# A minibinder for hydrogenase 3 maturation protease

The target is hydrogenase 3 maturation protease from the Asgard group, possibly a single domain of it.

Target sequence: MSVSSSDSGFTEEFINAIDVFLKNATRLAIIGVGNEDNGDDAVGLYVLTLLQDANLPNWVTNFYCERVPEHFLGKFRRLEPDRIIILDAADMKEVPGAIAIFPKEAVSSGFHLSTHTLSLTMLEEFLKPVVPDLITIYVGIQPKEMYFDTPLSKECKDAAKEFAELLIERILLAKKR

Starting binder: MSLFLNNDRYLLYLSFLAQFLPPETRERFREKEAAHARAVAAGDAERARRLKYEMTELVFGPQ

The two are predicted to dock like this:
Amino acid sequence: MSVSSSDSGFTEEFINAIDVFLKNATRLAIIGVGNEDNGDDAVGLYVLTLLQDANLPNWVTNFYCERVPEHFLGKFRRLEPDRIIILDAADMKEVPGAIAIFPKEAVSSGFHLSTHTLSLTMLEEFLKPVVPDLITIYVGIQPKEMYFDTPLSKECKDAAKEFAELLIERILLAKKR
Amino acid sequence: MSLFLNNDRYLLYLSFLAQFLPPETRERFREKEAAHARAVAAGDAERARRLKYEMTELVFGPQ
């Protein structure tokens, strides 16, 4: 992977946030949610397809959950991840393709910058007894439109590709430390 | 375009997120936030950069 920070469009601060989240990780779960039939609501799933095409190390597991992440709770329990990334479209009142990272505390407090799901609270409560050091973040990508039977917008495709490339790079670097 | 394109917006964003941290962690964040402001005022760029990383760590990293 040869993408430099000057070429990615991501700030040092954004990259640092990813790096601190990955620090000392032993089992990372990357969870894609959304609806492939509804335009940019599929953007988190598209990021996952790009990650699945990469040869990520075995400490990383991708979960293509679509609209039913609660159907995967048993698999999450058996994996016992200590890091979770949730990938989703998020209406942040930004330009299409804008990307943000949120700690679970911002979402669980009822502050909904990116999601309305109870899935995070349920997942955290389900896993915390067995993984007390679990850290969960949301990565939200601003959609352009989410109408039925529309394709992903160019803005969301480009954002997904940029984020997937960054995440792959940082995952690979995290284990070298 | 990423939300973290410039330093001023990033630190404001972290300060906003800090309100959701557990009380002990939030206090540590506020101490580093004050120290960061002093480092900037003193022109100590290296200390300011280090403190920004430490604040990032309190919000997104292992506790």

All structures and binding effects described here come from calculation rather than experiment.

## Binder helices 1 and 3 against the target

The first mutant, F60Y, is predicted to be harmful. In the starting design, F60 on binder helix 3 rests against the target's A17, I101 and P103, a nonpolar patch where a helix meets a strand. Tyrosine adds only a hydroxyl, yet the mutant cannot be placed reliably on the target. That polar group may be hard to accommodate in these surroundings. The starting design remains the running best.

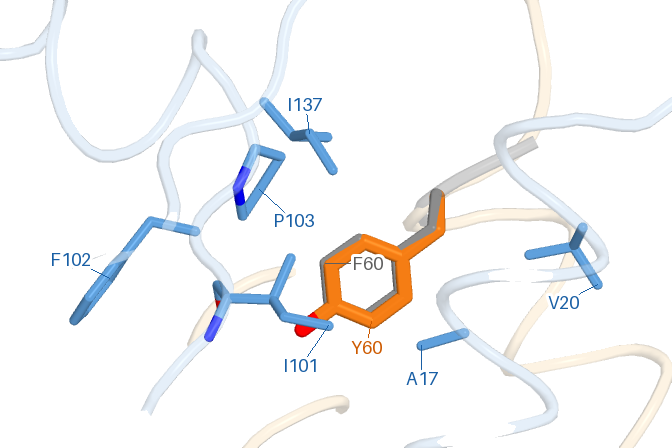
F60Y laid onto the earlier pose near target A17, I101 and P103, with the old side chain gray, the new one orange and target residues blue. Throughout, dashed lines are the polar contacts of just the one model drawn; the text follows the consensus of the predictions, so the two can differ.

With F16Y, predicted affinity increases. This position on binder helix 1 lies against the target's loop residue F111, and both rings make the same aromatic contact. The hydroxyl gains no evident partner, so the contacts leave the improvement unexplained. F16Y is carried forward.

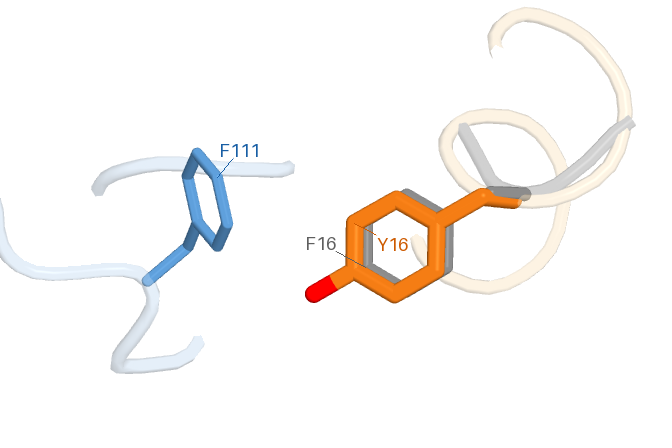
F16Y beside target F111.

Q19G+F20R is expected to hurt. Binder position 19, on helix 1, has no lasting contact as either glutamine or glycine. Its neighbor F20 covers the target's E105, A106 and S109, whereas arginine reaches E105 and A106 but forms no salt bridge. Binder T56 also loses target V20. Either the missing ring or a helix loosened by glycine could be responsible, and neither mutation is kept.

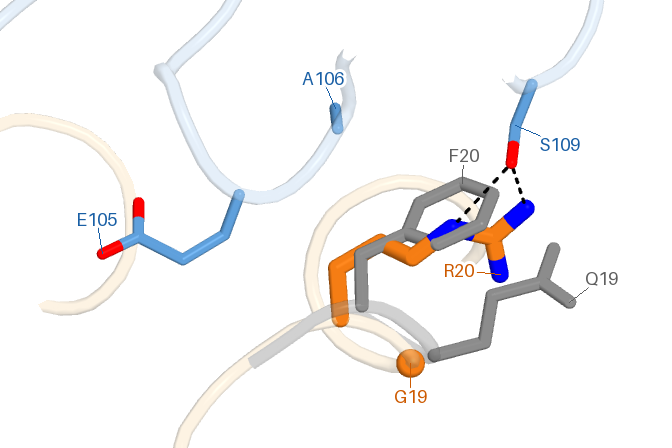
Q19G+F20R with target E105, A106 and S109.

The modelled interaction gets much weaker with N7V+F20P. In the running best, binder N7 only grazes target E13, while F20 lies on the target helix bearing A106. The mutant has no dependable bound arrangement. Proline removes the aromatic ring and lacks the backbone NH used in helical hydrogen bonding, making it the likelier cause, although the two mutations are not separated.

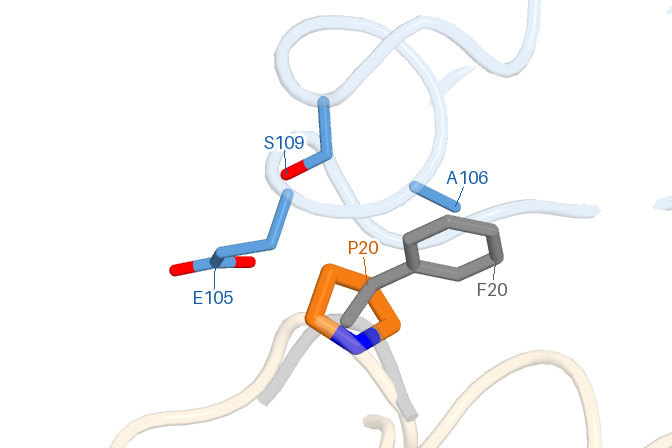
F20P near target E105, A106 and S109.

For T56A, predicted affinity decreases sharply. T56 on binder helix 3 fits against A17 and V20 of a target helix, and with alanine no convincing complex emerges. Alanine generally suits helices well, so the likely problem is size: a lone methyl group may leave a gap between the two surfaces. The running best keeps T56.

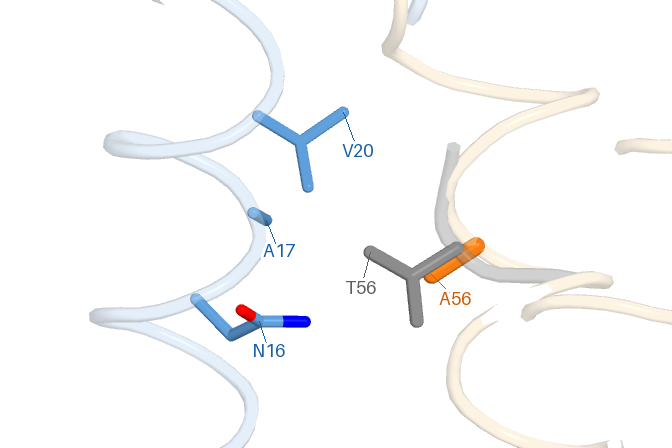
T56A facing target N16, A17 and V20.

Y10F is predicted to be harmless, but brings no gain. Either ring on binder helix 1 leans on target E13, which suggests that the hydroxyl is dispensable. Elsewhere, binder P62 picks up target K23 while binder T56 loses target V20. The mutation is not adopted.

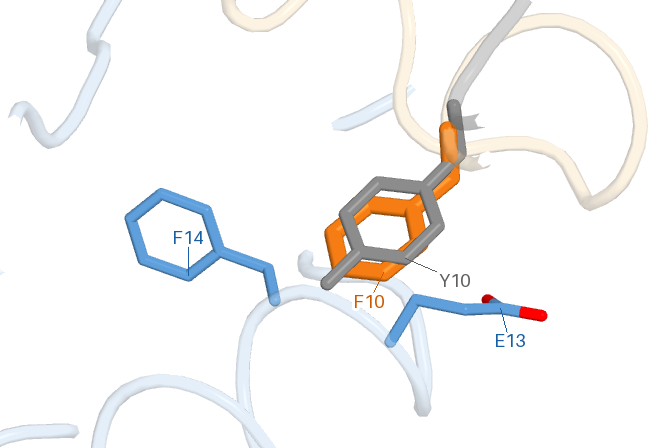
Y10F beside target E13 and F14.

L17R+F20L is expected to hurt badly. Binder L17 on helix 1 normally touches target P103, close to where F20 meets target E105, A106 and S109. The mutant's placement is uncertain, so its contacts cannot be read. A charge against the nonpolar proline ring could be costly, as could replacing a broad aromatic face with smaller, branched leucine.

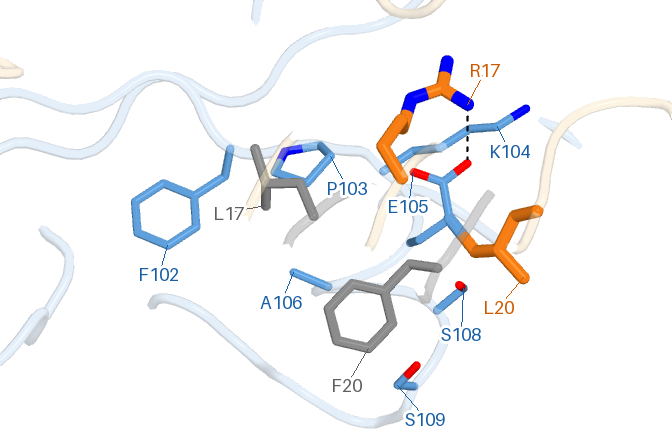
L17R+F20L near target P103, E105, A106 and S109.

N7S+F60L is predicted to be very harmful. Binder N7 has only a glancing contact with target E13, but F60 in the running best nestles among target A17, I101, F102 and P103. No trustworthy binding mode is found for the mutant. Since F60 has more to lose, poorer filling of its site by leucine is a reasonable guess.

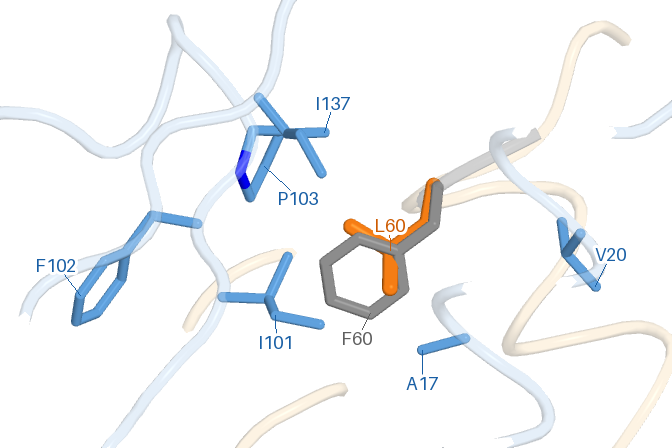
F60L among target A17, I101, F102 and P103.

With Y13M, the modelled interaction gets weaker. Y13 on binder helix 1 hydrogen-bonds to the backbone of target I101 and sits against target F102. Flexible methionine has neither a hydroxyl nor a ring, and the mutant cannot be positioned with confidence. This target strand may prefer a flat, rigid partner, though the mutation does not distinguish loss of the ring from loss of the bond.

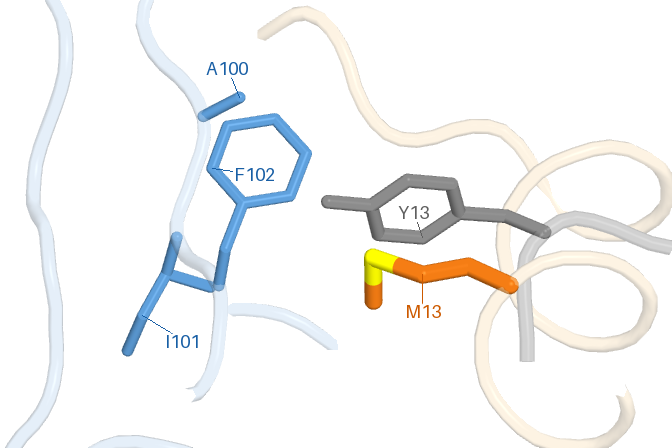
Y13M alongside target A100, I101 and F102.

Predicted affinity decreases greatly for N6V+F60L. Binder N6 lies in a loop and makes no persistent contact, whereas F60 spans target A17 and the strand from I101 to P103. Again, the bound arrangement is unresolved. Two mutants with large losses now share F60L, which points toward the leucine without testing it alone.

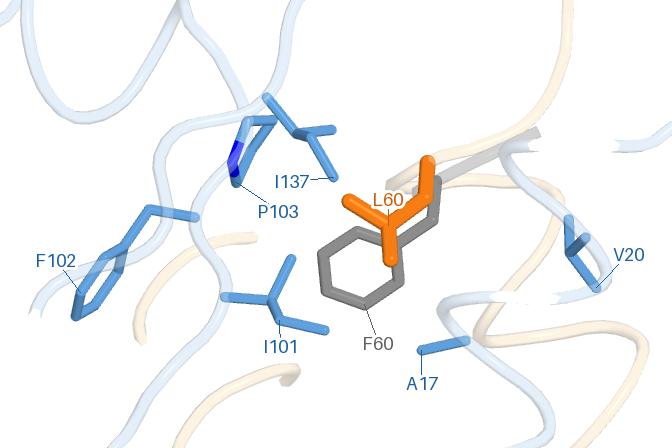
F60L with target A17, V20, I101 and P103.

## The binder loop and the patch around target A17

P22K is expected to make little difference. This binder position is in the loop after helix 1, and neither proline nor lysine holds a contact with the target. The added charge apparently finds no steady partner, even with target E105 in the vicinity. The running best still carries only F16Y.

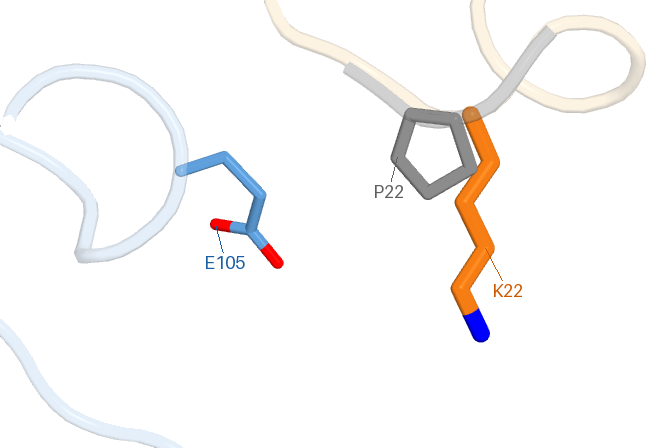
P22K and target E105.

With T56I+F60Y, the modelled interaction gets much stronger. Binder I56 keeps threonine's contacts with target A17 and V20 and extends along the same helix to E13 and N16. Binder Y60 stays on target A17 and I101, gives up F102 and P103, and gains a hydrogen bond to the I101 backbone. Farther away, binder F4 now meets target I99 and A100, and binder Y10 meets target F14.

Isoleucine is branched like threonine but larger and nonpolar, so better filling would fit the loss seen with alanine. F60Y alone is predicted to hurt, which suggests that I56 either outweighs its cost or seats the tyrosine where its hydroxyl becomes useful. Both mutations enter the running best.

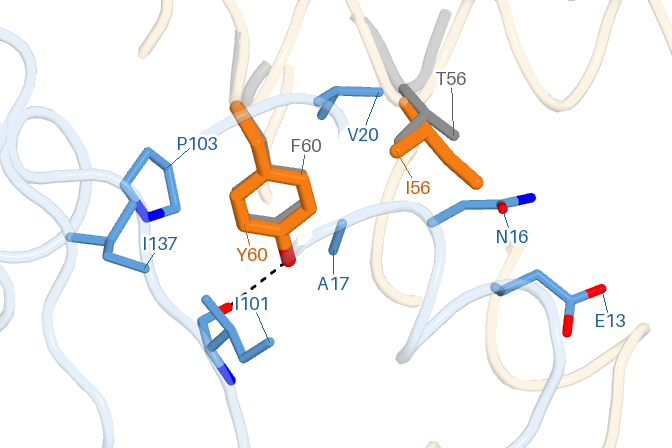
T56I+F60Y against target E13, N16, A17, V20 and I101.

N7T+Y10F+Y13F is predicted to be helpful. Binder T7 retains asparagine's contact with target E13 and adds a hydrogen bond to it. Binder F10 stays on target E13 but leaves F14. Binder F13 gives up the hydrogen bond to target I101 and instead lies against A100 and F102, a nonpolar surface suited to a plain ring. Meanwhile, binder F4 loses target F14 and A100. Y10F was neutral earlier, hinting that the gain comes from the other mutations, but neither is isolated. All three are carried forward.

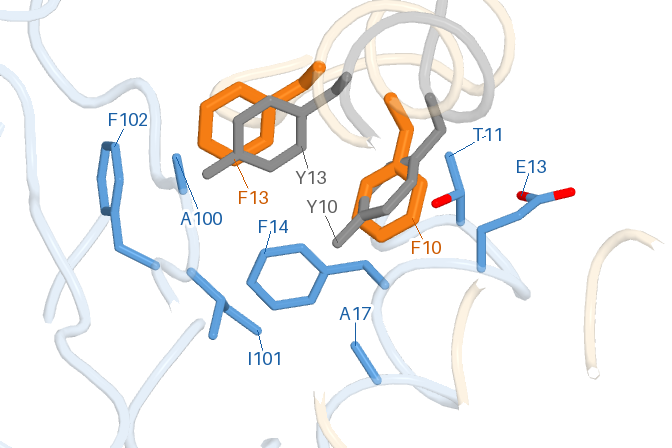
Y10F+Y13F with target E13, F14, A100, I101 and F102.

F20I+R49N+Y60V is expected to hurt severely. The binder adopts a different pose. Its position 20 leaves target E105, A106 and S109 for V20 and I135, while V60 touches target N16 and A17 and lacks the bond to I101. Binder N49 loses arginine's faint contact with target E12. Replacing two rings with smaller aliphatic groups plausibly removes the anchors of the earlier pose, though no single mutation can be blamed.

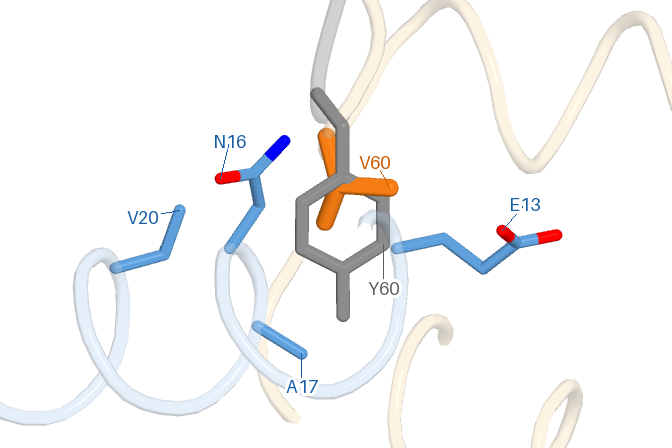
Y60V near target E13, N16, A17 and V20, with the old binder laid onto the new pose.

## The target's acidic rim and neighboring strand

Predicted affinity stays about the same with F4Q+L5W+R49Y. In the binder's opening loop, Q4 replaces a phenylalanine that has no stable contact in the running best. It touches the target's F10, F14, A98 and I99, forms a main-chain hydrogen bond with T11, and bonds to the I99 backbone. Binder L5 only brushes target T11, and W5 likewise just skims that area and E162. Binder Y49 hydrogen-bonds to target E12, which arginine hardly reached. The cost of ordering a loop and shedding water may cancel these gains. The mutations are not kept.

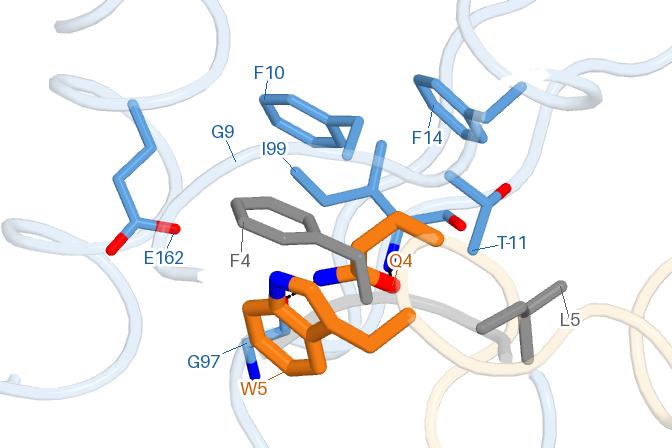
F4Q+L5W near target F10, T11, F14, I99 and E162.

The reversion Y60F is predicted to be harmful. Phenylalanine keeps target A17 and I101 and recovers F102 and P103, and binder F4 regains target A100, but the hydrogen bond to the I101 backbone disappears. This mutant isolates the hydroxyl, whose bond appears to be worth more than the wider packing. The starting design has the opposite preference, so the effect depends on the rest of the binder, plausibly on I56 one helical turn away. Y60 stays.

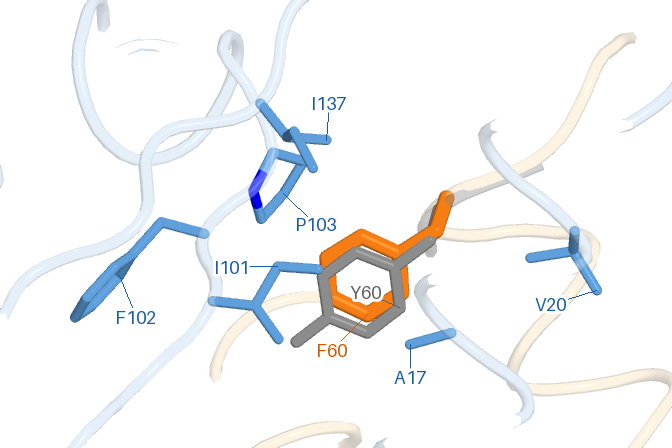
Y60F among target A17, I101, F102 and P103.

The modelled interaction gets weaker with R9K+F13L. On binder helix 1, K9 forms a salt bridge with target E94, where R9 in the running best has no consistent contact. However, L13 scarcely reaches target A100, I101 and F102, the stretch on which F13 rested. Together with Y13M, this suggests that binder position 13 needs a ring, and that the salt bridge cannot make up for its loss.

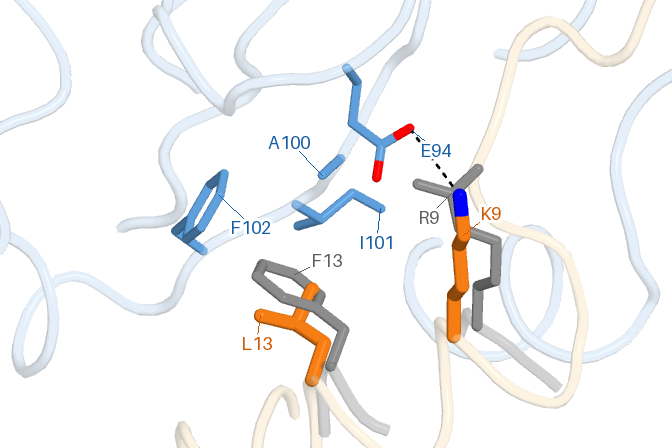
R9K+F13L with target E94, A100, I101 and F102.

For F10E+Y53F, predicted affinity decreases steeply. Before the mutations, binder F10 lies against target E13, and Y53 on helix 3 against target N16 and V20. Afterward the binder takes another pose, in which neither position keeps a contact. Repulsion between the new glutamate and target E13 is a plausible cause, but loss of the Y53 hydroxyl may contribute. The running best is unchanged.

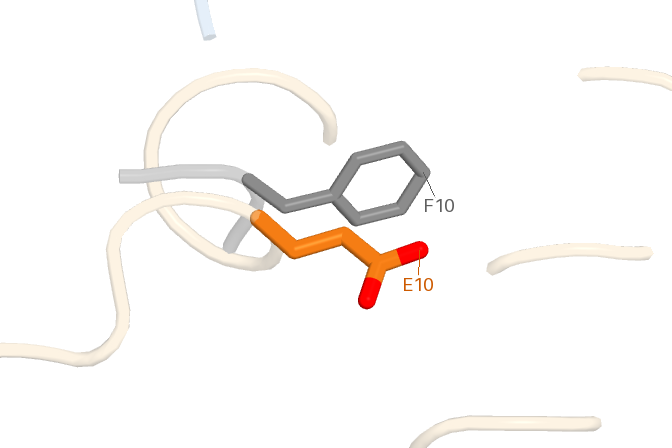
F10E with the old binder laid onto the new pose and no target residue near enough to draw.

K52R is expected to help. On binder helix 3, both lysine and arginine lie against target E13 and form a salt bridge with it, so the local contacts do not explain the gain. The pose shifts, however, bringing binder F4 onto target A100 and binder R49 into a salt bridge with target E12. Arginine's longer reach and broader charged group may permit this adjustment. K52R is carried forward.

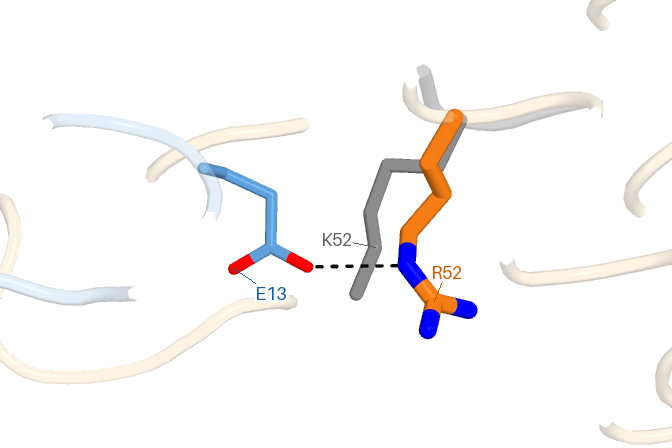
K52R beside target E13.

## The interface as a whole

The best design overall carries N7T+Y10F+Y13F+F16Y+K52R+T56I+F60Y. Its modelled interaction is much stronger than that of the starting design, and its interface is predicted with confidence.

Final binder: MSLFLNTDRFLLFLSYLAQFLPPETRERFREKEAAHARAVAAGDAERARRLRYEMIELVYGPQ

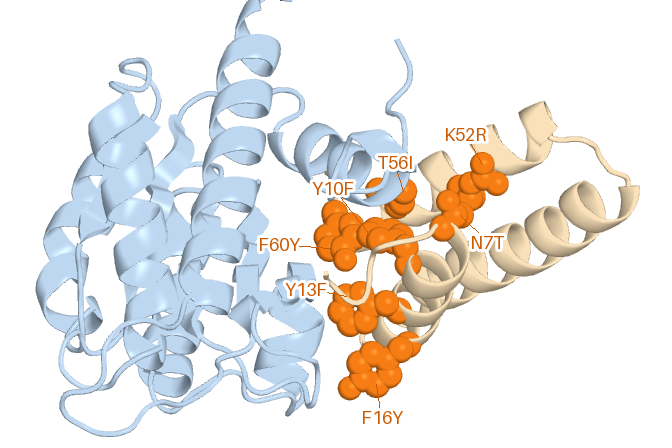
The final complex, with the target pale blue, the binder pale orange and side chains that differ from the start as orange spheres.

The predictions favor a binder that covers both the target helix around A17 and V20 and the strand from A100 to P103. On binder helix 3, this means isoleucine at 56 paired with tyrosine at 60, which can hydrogen-bond to the target's I101 backbone. On helix 1, they favor aromatic rings at 10, 13 and 20 and a nonpolar residue at 17, although much of that evidence comes from combined mutations. Tyrosine is preferred to phenylalanine at 16 for reasons the contacts do not reveal.

Facing the target's acidic E12 and E13, the favored design offers arginines at binder positions 49 and 52 and a hydrogen-bonding threonine at 7. Extra contacts from the opening loop, or a charge at 22, bring no predicted benefit in the mutants tried. The predictions argue against shrinking binder position 56, replacing the rings at 13, 20 or 60 with nonaromatic side chains, putting a charge against target P103, and placing an acid opposite target E13.